The target was a bacterial DUF1599 domain-containing protein, or possibly one domain of it: MNKVEIHKEICNTLHDTYKAKNADYGDSFSKVRQEYPKAILIRLMDKLERLKRLYEIDYEPQVDESINDTLLDLANYAILELIEREAE

The starting binder was a 120-residue nanobody: DVQLVESGGGLVQAGGSLRLSCAASGFTESDYADYWGRQAPGKGREWVSGISWSGNNTAYASSVKGRFTISRDNAKNTLYLQMNNLKPEDTALYYCAKIIFDIGGYETYWGQGTQVTVSS

In silico complex, binder last:
Amino acid sequence: MNKVEIHKEICNTLHDTYKAKNADYGDSFSKVRQEYPKAILIRLMDKLERLKRLYEIDYEPQVDESINDTLLDLANYAILELIEREAE
Amino acid sequence: DVQLVESGGGLVQAGGSLRLSCAASGFTESDYADYWGRQAPGKGREWVSGISWSGNNTAYASSVKGRFTISRDNAKNTLYLQMNNLKPEDTALYYCAKIIFDIGGYETYWGQGTQVTVSS
Repeated sequence: MNKVEIHKEICNTLHDTYKAKNADYGDSFSKVRQEYPKAILIRLMDKLERLKRLYEIDYEPQVDESINDTLLDLANYAILELIEREAE
Repeated sequence: DVQLVESGGGLVQAGGSLRLSCAASGFTESDYADYWGRQAPGKGREWVSGISWSGNNTAYASSVKGRFTISRDNAKNTLYLQMNNLKPEDTALYYCAKIIFDIGGYETYWGQGTQVTVSS
């Protein structure tokens, strides 16, 4: 599979995760932003700190899976904020 | 089962300082993001400051930046707000909150609040 195809497959995975978990489109994260305006920044920084810790651990298959899961979380949290910015 | 209890409020003259504490009990997860909010009489809730689970990343409302400092001690399950150079406009009920959210939802727990009154 070439990298263009892999990129598309990762995007589809992100979309499927979002679709499966978000039944109330825009309301949940919109309400989070109202309660805690900078929540997305704090969440992204927490995920980056987790990623930093994982990269400091010697290779194991479960550490590698945790890195991938953390990267996918980071990507989808960024998309959540982009959705809110687009929807206004 | 879960509980957040604020303390450290009181009456203080303008220019003074207070340190608020928020003791958490009954929480089994570690992924909560914490924040302080406040509500002045006859006004809506205003977010004041937030902190990451690690304690390393903080954020502040522009009205308190440079005067307030949020911190946490995870060994004691306690959140703090150091408030310096207090102004009459800071008079409010201060409450702590724990929020956990993911891509599909969120949940927030609040304390009852502690009153801060700043006299001129």

The site was mostly helical, with a loop at target Y36 and P37. The binder's CDR3 lay against target K21, V32, Y77 and L80, CDR1 met E35 and R43, and CDR2 reached M45 and E49. Numbering is sequential along each chain, not an antibody scheme. All structures and binding effects here are computed predictions, not experimental findings.

## Mutant 1: I51E, G104Y, Y106L

Binder I51 made a backbone hydrogen bond to target Y36, G104 grazed K21, N22 and S28, and Y106 rested on S28, K31 and V32. Predicted binding after these swaps was greatly reduced. No reliable pose emerged, so contacts could not explain the loss.

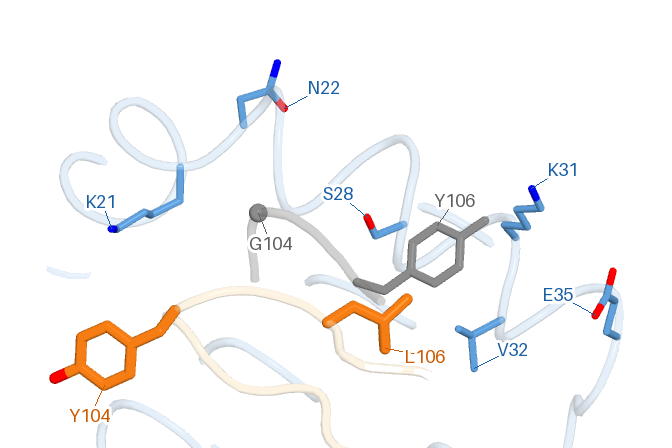
Y106L and G104Y near target K21, S28 and V32, with old side chains gray, new ones orange and target residues blue. Only one of the repeated predictions is pictured each time, with dashes for its possible hydrogen bonds; the text follows the consensus of the predictions, so the two can differ.

## Mutant 2: N57I, Y106V

In CDR2, N57 touched target M45 and hydrogen-bonded to E49, while Y106 in CDR3 covered S28, K31 and V32. Under these swaps, modelled affinity hardly moved, and the parent sequence stayed. I57 lay against target I42 and M45 without the hydrogen bond; V106 contacted S28, F29 and V32, with a backbone bond to S28. Gains and losses may have cancelled.

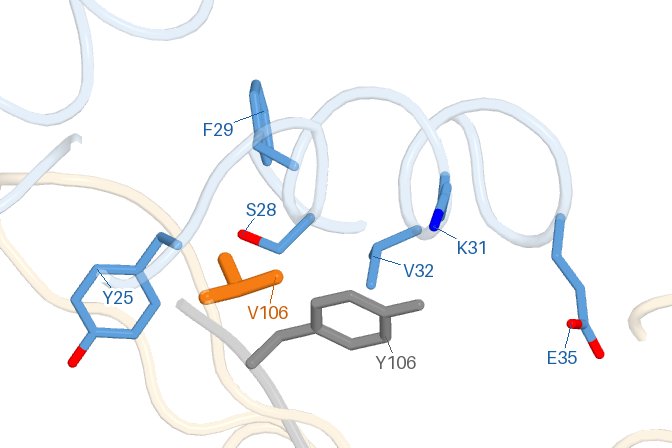
Y106V beside target S28, F29 and V32.

## Mutant 3: I103G, G104P, Y106V

Within CDR3, I103 sat against target Y18, N76 and L80, G104 made only glancing contacts, and Y106 lay over S28, K31 and V32. This mutant was predicted to bind far more tightly and became the parent sequence.

The pose shifted: P104 settled on target T17, K21 and L80, while G103 and V106 made backbone hydrogen bonds to Y77 and S28, respectively. A flexible glycine beside a rigid proline plausibly let the loop turn closely against the helices, though no swap was isolated.

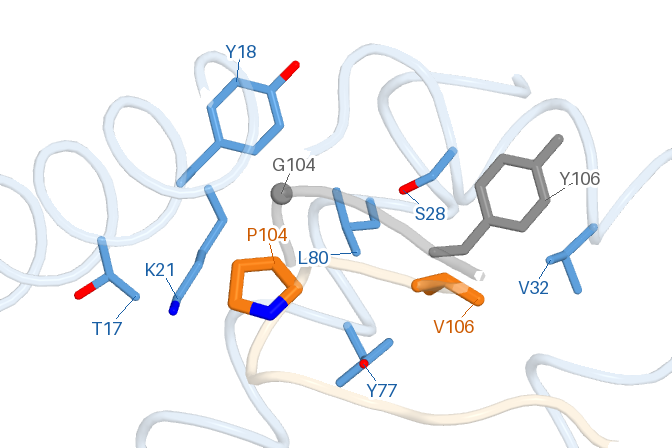
G104P and Y106V near target T17, K21, S28 and L80, with the old binder laid onto the new pose.

## Mutant 4: W53Y, P104I

W53 in CDR2 brushed target D46 and R53, and P104 contacted T17, K21 and L80. Computed binding after the pair fell sharply. Y53 still grazed target D46, and I104 touched Y18, K21, N76, Y77 and L80, but binder F101 lost target Y77. Since isoleucine found ample contact, proline's value may lie in shaping the backbone.

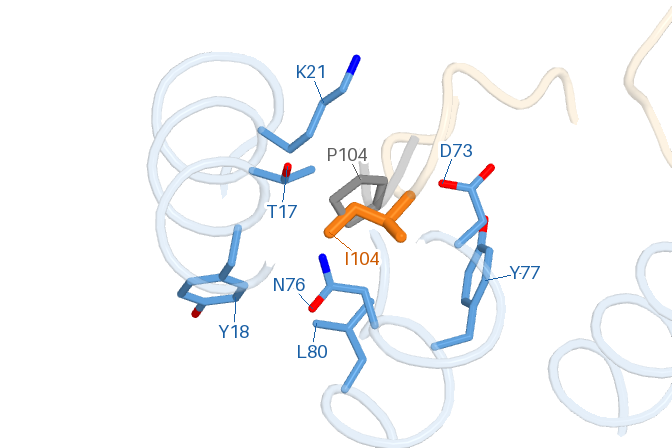
P104I among target Y18, K21, N76, Y77 and L80.

## Mutant 5: D31V, A59M

D31 in CDR1 formed salt bridges with target R43 and K47, though near the like-charged D73; A59 in CDR2 touched K38. Under these swaps, predicted affinity moved steeply downward. M59 extended to target L41 and I42, while V31 merely leaned on R43. The added nonpolar contact probably could not repay the lost charge pairing.

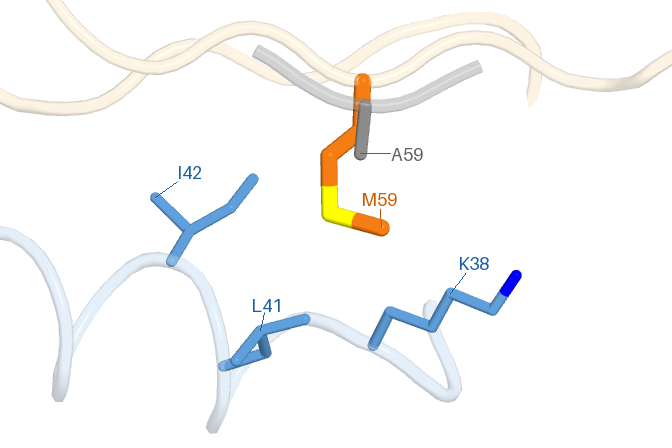
A59M beside target K38, L41 and I42.

## Mutant 6: A33D, E107A

A33 in CDR1 had no stable contact, and E107 in CDR3 skimmed target Y25. The mutant was expected to bind more tightly than the parent sequence and replaced it. D33 formed a salt bridge with target R43 despite nearby D46, A107 packed against Y25, and binder S52 and S54 gained contacts with D46. Either charge pairing or a better nonpolar fit could have contributed.

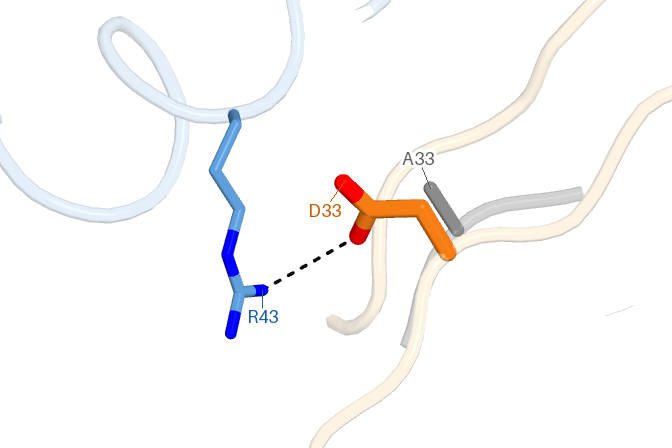
A33D beside target R43.

## Mutant 7: T58D, G105T

T58 in CDR2 lightly touched target I42, as G105 in CDR3 did K21 and Y25. Modelled binding after these swaps was much weaker. D58 found no steady partner, T105 pressed on target K21 and Y25, and binder N57 lost its contacts with I42 and D46. Either loop may have been disturbed.

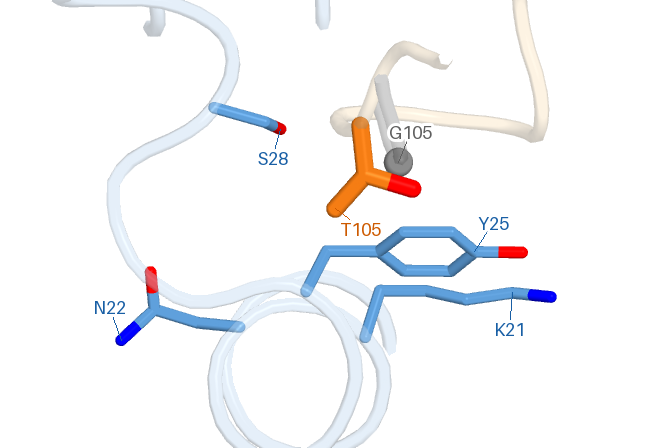
G105T near target K21 and Y25.

## Mutant 8: G50H, S52H, F101E

In CDR2, G50 grazed target Y36 and S52 hydrogen-bonded to D46; F101 in CDR3 lay against R43 and Y77. Under the three swaps, computed affinity dropped a long way. The pose was too uncertain to interpret, although crowding by the histidines and loss of the aromatic ring were both plausible causes.

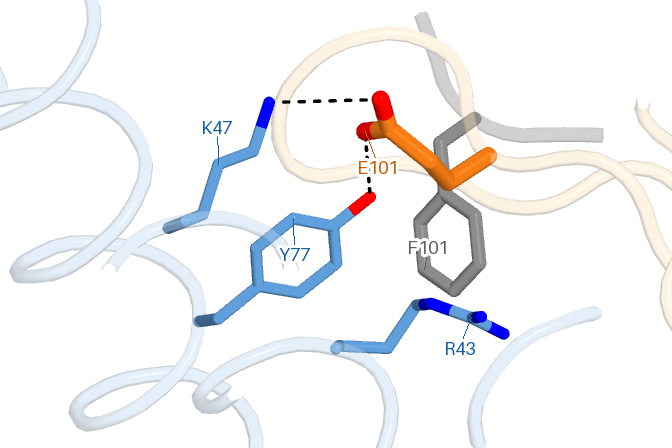
F101E near target R43, K47 and Y77.

## Mutant 9: D31T, G105E

Binder D31 paired with target R43 and K47, and G105 just reached K21 and Y25. This mutant was predicted to be far looser than the parent sequence. With no dependable pose, I could only suspect the missing charge at 31 or the added bulk at 105.

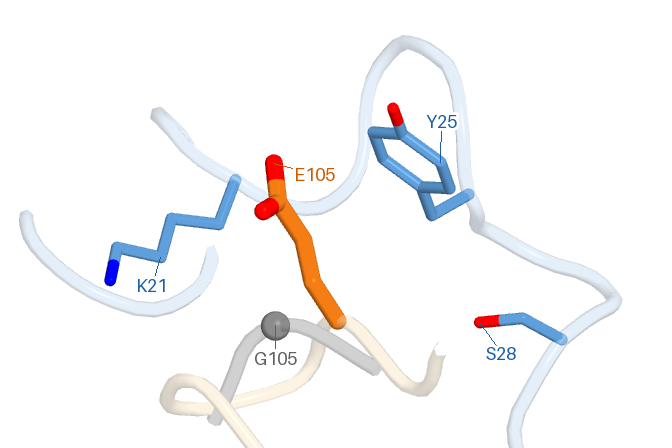
G105E near target K21, Y25 and S28.

## Mutant 10: G103D, P104G

Binder G103 made a backbone hydrogen bond to target Y77, and P104 nestled among T17, Y18, K21, N76 and L80. Predicted binding after these swaps was greatly reduced. D103 lost that bond and touched target T17 and K21, close to acidic D73, while G104 only skimmed proline's former partners. Repulsion, lost packing and a slacker turn could all have mattered.

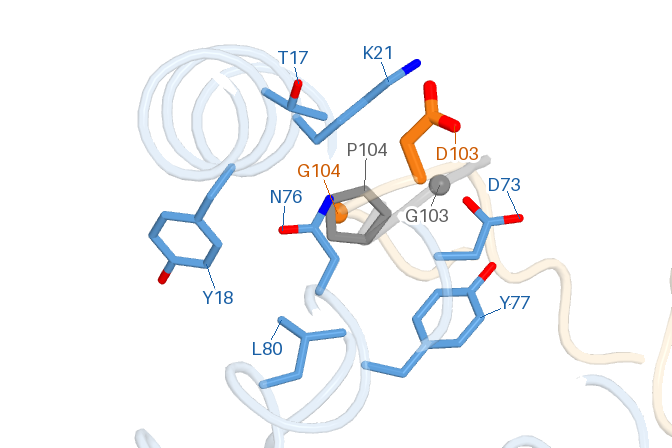
P104G and G103D near target T17, K21, D73 and Y77.

## Mutant 11: F101Y, D102E

Binder F101 rested on target R43 and Y77, while D102 made a salt bridge to K21 and a hydrogen bond to Y25. Under this pair, modelled affinity stayed about level, and the parent sequence was retained. Y101 and E102 preserved those interactions, suggesting that a ring and a carboxylate were the features that counted.

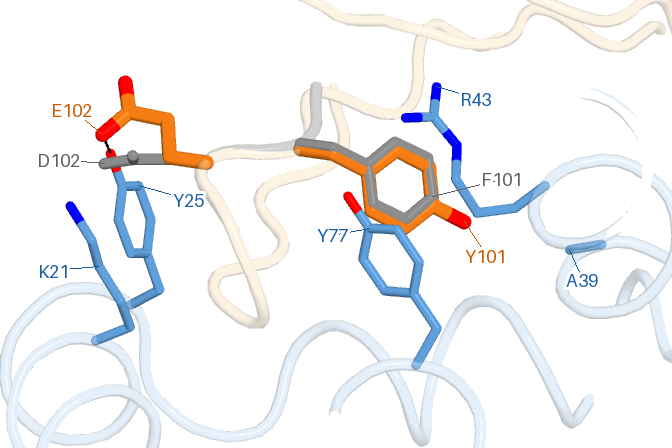
D102E and F101Y beside target K21, Y25, R43 and Y77.

## Mutant 12: Y35F, S54H

Y35 in CDR1 lay on target E35 and Y36, hydrogen-bonding to the former, and S54 in CDR2 bonded to D46 through backbone and side chain. The mutant was expected to be looser than the parent sequence. F35 kept the packing without the hydrogen bond, H54 lost the backbone bond, and binder N57 released target D46 and E49. The thinner polar network probably explained the decline.

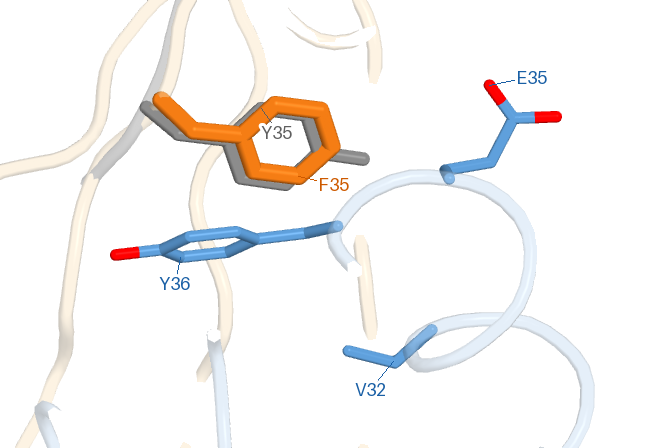
Y35F beside target V32, E35 and Y36.

## Mutant 13: D33Q, S52H, V106M

Binder D33 paired with target R43, S52 bonded to D46, and V106 contacted S28 and F29. Computed binding after these swaps was reduced. Q33 traded the salt bridge for contact with target I42 and a bond to the R43 backbone, and M106 added V32. H52 still held D46, but binder S54 let go. The lost polar interactions may have outweighed the extra packing.

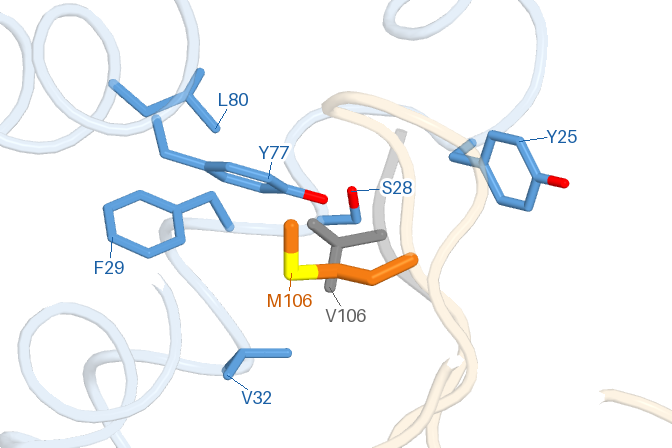
V106M near target S28, F29 and V32.

## Mutant 14: S54H, N57K

Binder S54 and N57 both hydrogen-bonded to target D46; N57 also bonded to E49 and touched I42 and M45. Under these swaps, predicted affinity moved downward. H54 kept its bonds, while K57 gained a salt bridge to target E49 but left D46 and I42. Compact polar residues may fit this patch better.

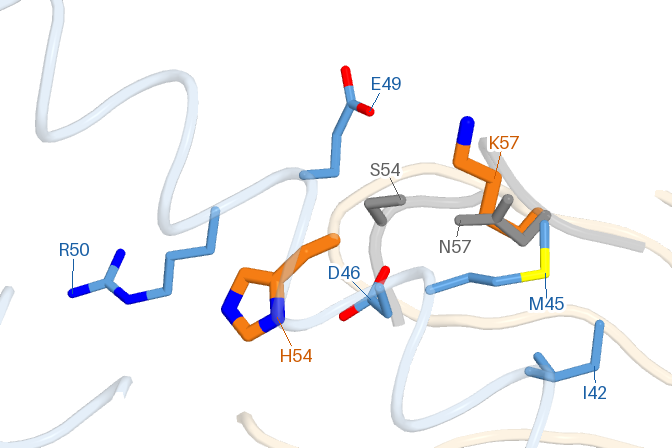
N57K and S54H near target M45, D46 and E49.

## Mutant 15: F101Y, T108I

In CDR3, F101 contacted target R43 and Y77, and T108 touched V32. This mutant was modelled as tighter and became the parent sequence. Both new residues kept the same partners, so contacts alone did not explain the gain. Isoleucine may suit nonpolar V32 better, and F101Y had looked neutral alongside D102E, but neither swap was tested alone.

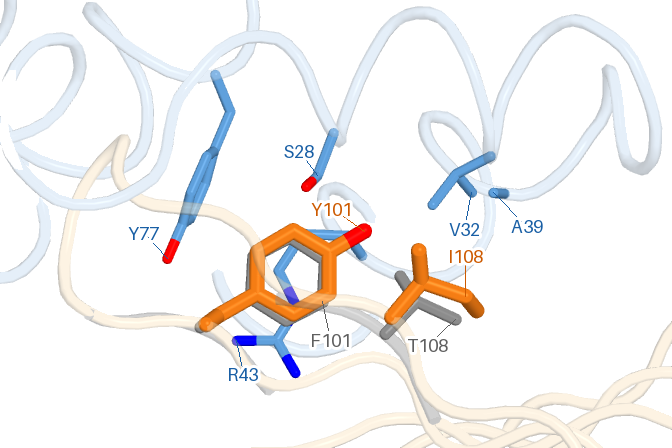
F101Y and T108I beside target V32, R43 and Y77.

## Mutant 16: N57Y, G105I

Binder N57 linked target D46 and E49 while touching I42 and M45, and G105 brushed K21 and Y25. Expected binding after these swaps was much reduced. Y57 packed without either hydrogen bond, I105 met target Y18, K21 and N22, and binder W47 lost P37 and K38. The added bulk may have unsettled the wider interface.

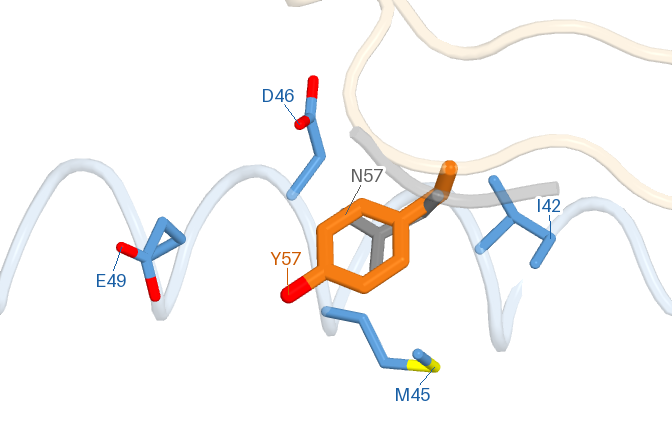
N57Y beside target I42, M45, D46 and E49.

## What the predictions favored

Mutant 15 was the best design, predicted to bind far better than the start. It carried A33D, F101Y, I103G, G104P, Y106V, E107A and T108I.

Its sequence was: DVQLVESGGGLVQAGGSLRLSCAASGFTESDYDDYWGRQAPGKGREWVSGISWSGNNTAYASSVKGRFTISRDNAKNTLYLQMNNLKPEDTALYYCAKIIYDGPGVAIYWGQGTQVTVSS

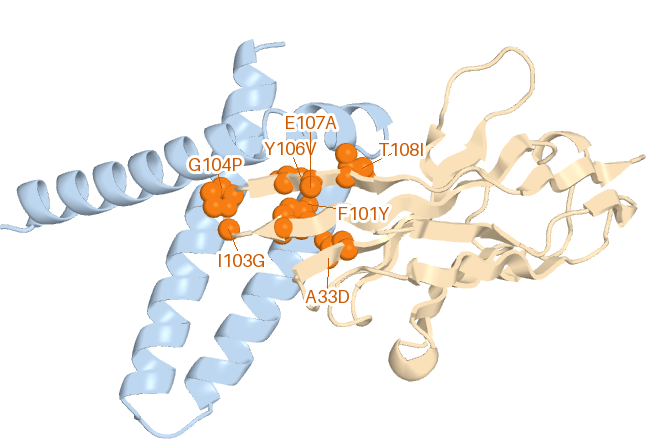
The final complex, with the target pale blue, the binder pale orange and side chains that differ from the start as orange spheres.

In the binder's CDR3, the predictions favored an aromatic ring at 101 against target R43 and Y77, an acid at 102 for K21, and glycine, proline and glycine at 103 to 105, seating the proline by Y18 and L80. Nonpolar side chains at 106 to 108 suited target F29, Y25 and V32.

In CDR1, they favored aspartates at 31 and 33 facing the target's basic R43 and K47 patch, and tyrosine at 35 bonding to target E35. In CDR2, they preferred small hydrogen-bonding residues at 52, 54 and 57 around target D46 and E49.

Because swaps always came in groups, the warnings remained inferences. The predictions argued against removing the CDR1 acids, replacing P104, enlarging G105, putting an acid at 103 near target D73, or crowding the CDR2 serines, even where a larger side chain offered more contact.